The starting design was a 91-residue minibinder that laid its first and third helices against a Bacteroidota thioredoxin, covering a short target helix and the loops around it. All structures and outcomes here are computed predictions, and none was tested experimentally.

Target sequence: MLKNLSKSDFESTLHENDVVLVDFYADWCGPCKALHPSLEKLATDFDGKAVISKVNVDHEPELSADYEIRSIPALLYFKNGKLAGKQVGLQSKAAIANSLDELISQN

Starting binder: DPAAFLLSSKPDLQRRLLKIMYAFNDPEGGGRPNEAALEELFAILEEYRAKIDAASRDPRLRDLVRFYRKIARMAEEDKAELARIKAERAQ

Modelled complex:
Amino acid sequence: MLKNLSKSDFESTLHENDVVLVDFYADWCGPCKALHPSLEKLATDFDGKAVISKVNVDHEPELSADYEIRSIPALLYFKNGKLAGKQVGLQSKAAIANSLDELISQN
Amino acid sequence: DPAAFLLSSKPDLQRRLLKIMYAFNDPEGGGRPNEAALEELFAILEEYRAKIDAASRDPRLRDLVRFYRKIARMAEEDKAELARIKAERAQ
């Protein structure tokens, strides 16, 4: 299940979990909607190994600007609370899984 | 009251600036920036610049001032990148 993040729980989520993926999206964004089924499946596949979450940029403009989101969808990868990677635009489920596996394998 | 105006304008201003930034940086455009969107972004930034500067010490507006300055910085970076692209094409 994808967790909706806001400014209030963003930092704690990053620091309480080893690997976190954050999808920056908007409801009006077609490619964002196309990406969501892949992210839901990955959330299931990576349960207990990575947290897969989302941020609505219309609801969290300050958070989106703080991470310098220039376009959406944007996938930000965090390892131990620190930004470790960024992918912009539509990505395949396999590409995302590979990125997650790489981060999980790091100590 | 300038602070009251900015507080009431904040959600609309923030949404407008982000959407224009995203239009300029549309990934489906193949790296081809939308110059009209960038011009509109700077027009809005300039419209609010004096009010933001005047409000920069008001704690109620701290988050908006930070947001505005981040967007303004990113817009300057995008302008520089556009200039670089145009110079390469004109060589």

On binder helix 1, K10 and Q14 engaged target E62, L18 rested on target P61, and Y22 nestled against target V57 and the I69 to I72 loop. On helix 3, F67 covered target P61, E62 and A65, M74 lay across target E68 and R70, and E77 and D78 formed salt bridges with that same arginine.

The short version for the first mutant, K19M with Y22L: likely no change in binding. M19 leaned on target W28 as the lysine had, while L22 gave up target V57 and I72 but reached W28. Binder L18 picked up target V57, which may have compensated. The starting sequence remained the working design.

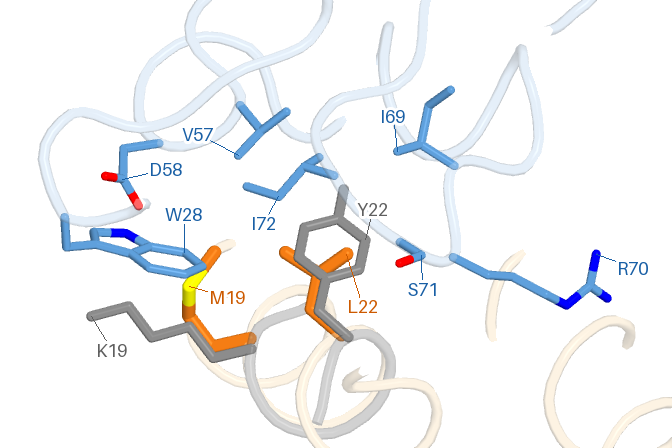
K19M and Y22L near target W28, V57, D58 and I69 to I72, with old side chains gray, new ones orange and target residues blue. In every panel, a dashed line is a polar contact in that particular model; the text follows the consensus of the predictions, so the two can differ.

From what the model said, R15Y with E28D likely diminished binding. Binder R15 and E28 had only grazed target D58 and P31, respectively, and neither replacement held a contact. Such faint contacts explain little, though losing a positive charge near D58 may have mattered.

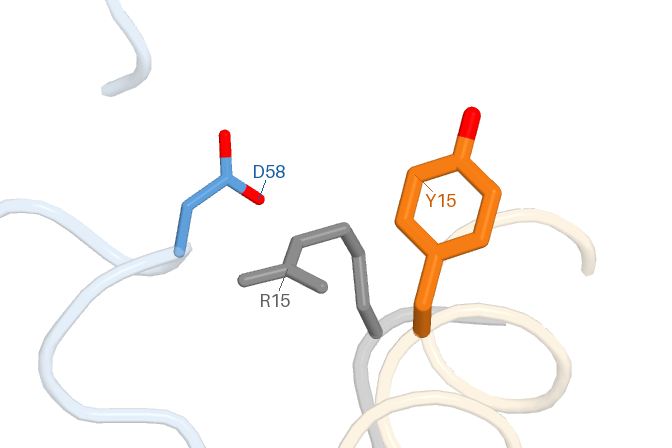
R15Y beside target D58.

In silico, K19Y with Y22Q lowered affinity sharply. Y19 lost the contact with target W28, and Q22 only skimmed the patch that Y22 had filled. Glutamine is probably too polar for that surface, but the two effects were not separated.

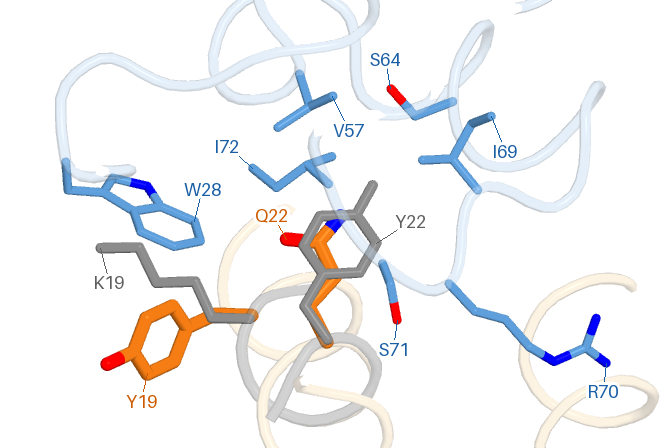
K19Y and Y22Q with target W28, V57, S64 and I69 to I72.

E28F with F67A in the binder was expected to lower affinity greatly. The model could not place this mutant reliably. Binder E28 had been peripheral, so the likelier cause was removing the ring that covered target P61, E62 and A65.

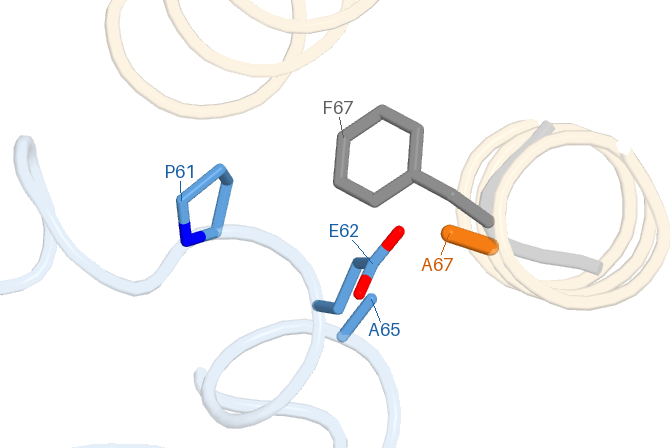
F67A opposite target P61, E62 and A65.

The short version for K19R: likely better binding. Arginine kept the contact with target W28 and added a salt bridge to target D58, presumably because its longer side chain and broad charged tip could serve both. This became the working design.

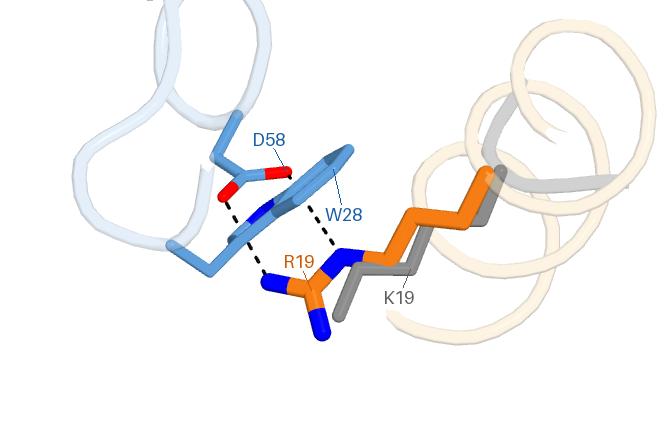
K19R with target W28 and D58.

According to the model, M21A with F67S likely weakened binding severely. No dependable bound arrangement emerged. Binder M21 had rested on target R70 and F67 on the target helix, so shrinking both probably removed too much nonpolar surface.

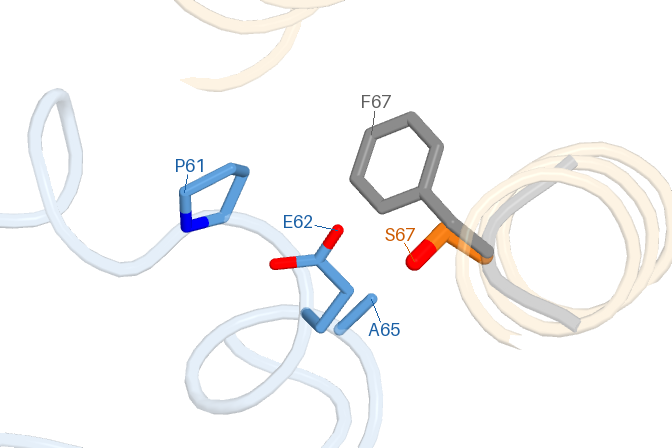
F67S, laid onto the earlier design's pose, with target P61, E62 and A65.

In silico, Y22F with G29N raised affinity. F22 kept the tyrosine's partners and added target W28, while binder position 29 made no lasting contact before or after. Dropping the hydroxyl may have suited this largely nonpolar patch, although neither mutation was tested alone. Binder M74 lost its backbone hydrogen bond to target R70, but both mutations were carried forward.

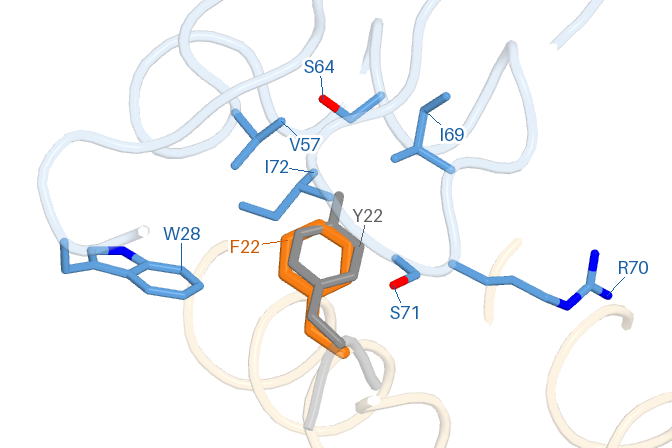
Y22F among target W28, V57, S64 and I69 to I72.

L18V with M74F was expected to cost a great deal of affinity. V18 kept target P61 and traded S64 for V57, while F74 added target A65 and regained the backbone hydrogen bond. Elsewhere, binder N25 swapped its packing on target R70 for a backbone hydrogen bond to S71, and binder K70 stopped packing against target E68. These mixed changes do not readily explain so large a drop.

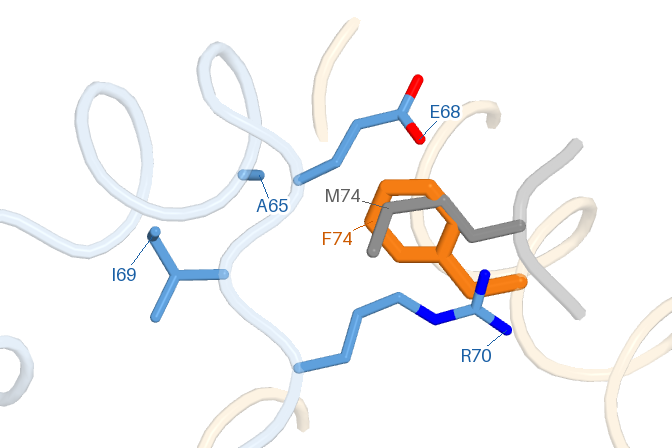
M74F with target A65, E68, I69 and R70.

The short version for D63N: binding likely stayed the same. Asparagine still touched target E62, but lost both the salt bridge to target K7 and the repulsion from E62. The two plausibly cancelled, and the working design kept D63.

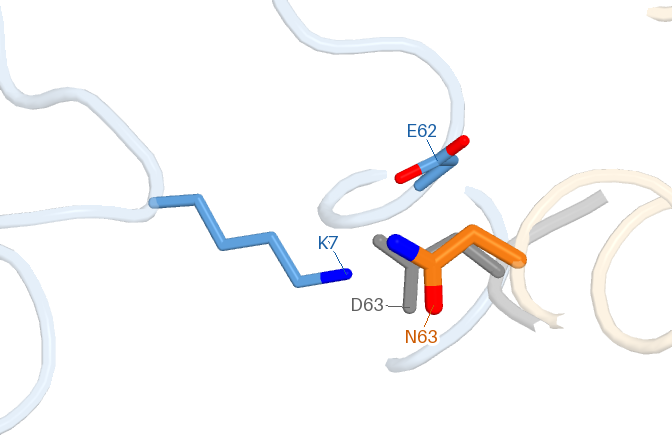
D63N with target K7 and E62.

From what the model said, M21D with N25Y likely diminished binding drastically. Both original residues had lain against target R70, and the mutant had no trustworthy placement. An aspartate near an arginine can look attractive, but burying its charge may have been costly, as may fitting in a bulky tyrosine.

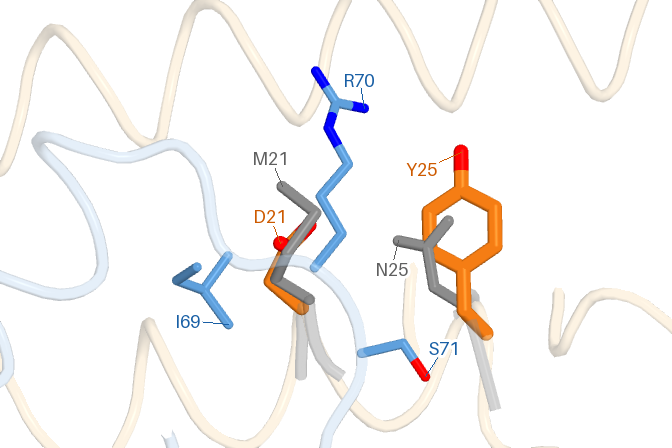
M21D and N25Y near target I69, R70 and S71.

In silico, M21L with F24V increased affinity. L21 only brushed target I69 and R70, and binder position 24 had no stable target contact either way. Binder M74 recovered its backbone hydrogen bond to target R70, while binder K70 lost its hold on target E68. The contacts do not clearly account for the gain, which might reflect better packing within the binder. Both mutations joined the working design.

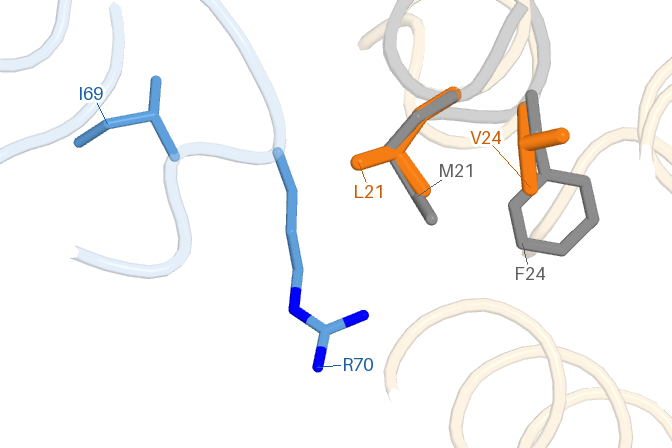
M21L and F24V with target I69 and R70.

M74Q in the binder was expected to lower affinity substantially. Glutamine stayed against target R70 but lost the backbone hydrogen bond and the packing on target E68. Methionine probably suited the site because even charged residues have hydrocarbon stems that a flexible, nonpolar side chain can cover.

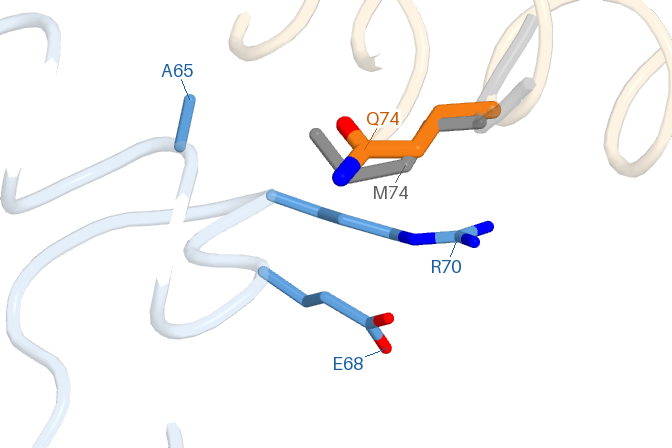
M74Q with target A65, E68 and R70.

The short version for F22W: likely worse binding. Tryptophan gained a hydrogen bond to the backbone of target I69 but stopped packing against I69 and I72. Binder Q14, L18 and M74 also lost contacts, suggesting that the larger ring nudged the interface out of position.

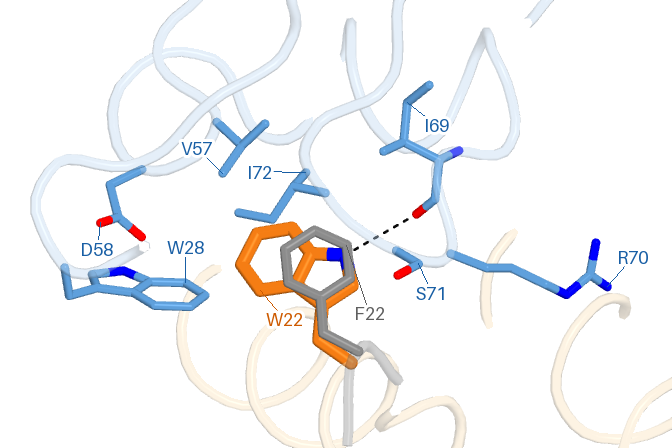
F22W among target W28, V57, D58 and I69 to I72.

By the model's account, L21A likely weakened binding a great deal. Alanine still grazed target R70, losing just a faint touch on I69, and binder K70 regained a salt bridge to target E68. That hardly explains the result, so leucine may have mattered mainly by supporting its neighbors.

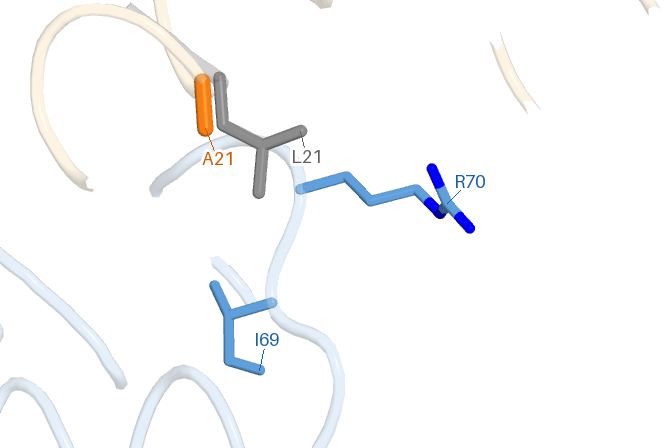
L21A near target I69 and R70.

In silico, Q14S with R19Y cut affinity steeply. Serine kept target P61 but lost the packing and hydrogen bond with E62. Y19 stayed on target W28 and hydrogen-bonded to it and to D58, but the salt bridge was gone. The new hydrogen bonds apparently could not make up for those losses.

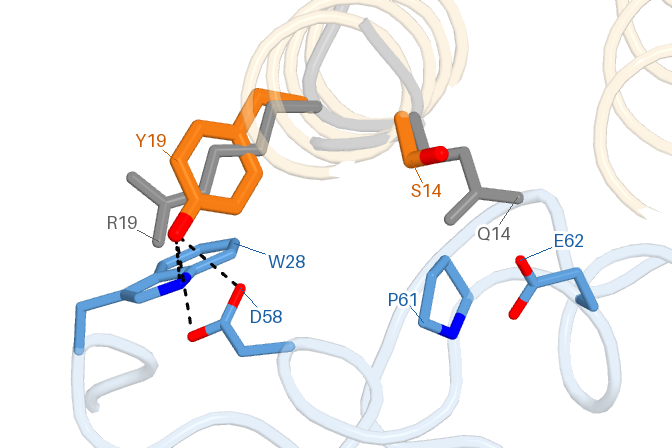
Q14S and R19Y with target W28, D58, P61 and E62.

Q14K with R15Y was expected to reduce affinity heavily. K14 formed a salt bridge with target E62, and Y15, like the arginine, only skimmed target D58. However, the bridges from binder K10 to E62 and binder R19 to D58 both vanished. The new lysine may simply have displaced K10 from its partner.

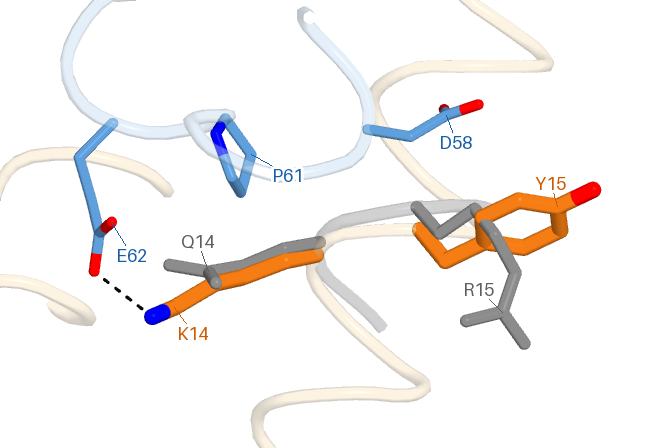
Q14K and R15Y with target D58, P61 and E62.

The short version for Q14M with L21Y: likely much worse binding. The model found no convincing way to seat this mutant. Methionine could not reproduce glutamine's hydrogen bond to target E62, and tyrosine may have been too large for the space beside target I69 and R70.

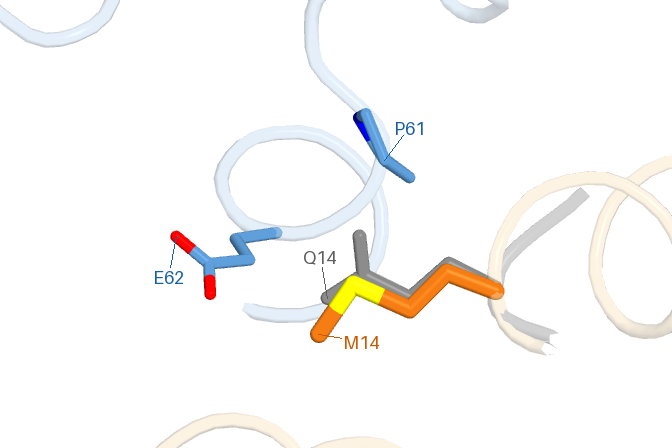
Q14M with target P61 and E62.

From what the model said, N25W with M74Q likely diminished binding greatly. W25 lay on target R70 as asparagine had, but Q74 made only glancing contacts, and binder R73 lost its salt bridge to target E68. M74Q had done similar harm alone, so it could have been responsible here too.

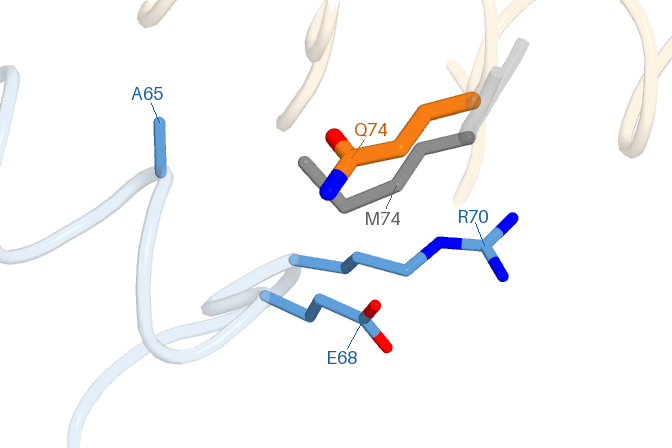
M74Q opposite target A65, E68 and R70.

The best design overall carried K19R, M21L, Y22F, F24V and G29N, and was predicted to bind far better than the start, with a confidently modelled interface.

Final binder: DPAAFLLSSKPDLQRRLLRILFAVNDPENGGRPNEAALEELFAILEEYRAKIDAASRDPRLRDLVRFYRKIARMAEEDKAELARIKAERAQ

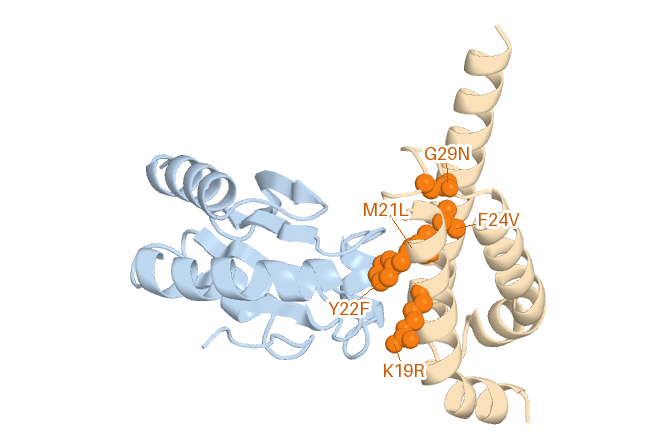
The final complex, with the target pale blue, the binder pale orange and side chains that differ from the start as orange spheres.

For this target, the predictions favored a nonpolar center of well-fitted side chains. That meant binder F22 against target W28, V57, I69, R70 and I72, binder L18 and F67 around target P61, and binder M74 across target E68 and R70. Leucine was favored at binder position 21 despite its light contact. Around that center, the best design used R19 to span target W28 and D58, K10 and Q14 to hold target E62, R66 and R73 to pair with target D66 and E68, and E77 and D78 to meet target R70. The charge on binder D63 appeared dispensable.

The predictions argued against alanine at binder position 21, tryptophan at 22 and glutamine at 74. Mutants that shrank F67 or replaced Q14 or R15 also fared poorly, though always alongside a second mutation. An added hydrogen bond or salt bridge looked most useful when it left the existing packing and charge pairs intact.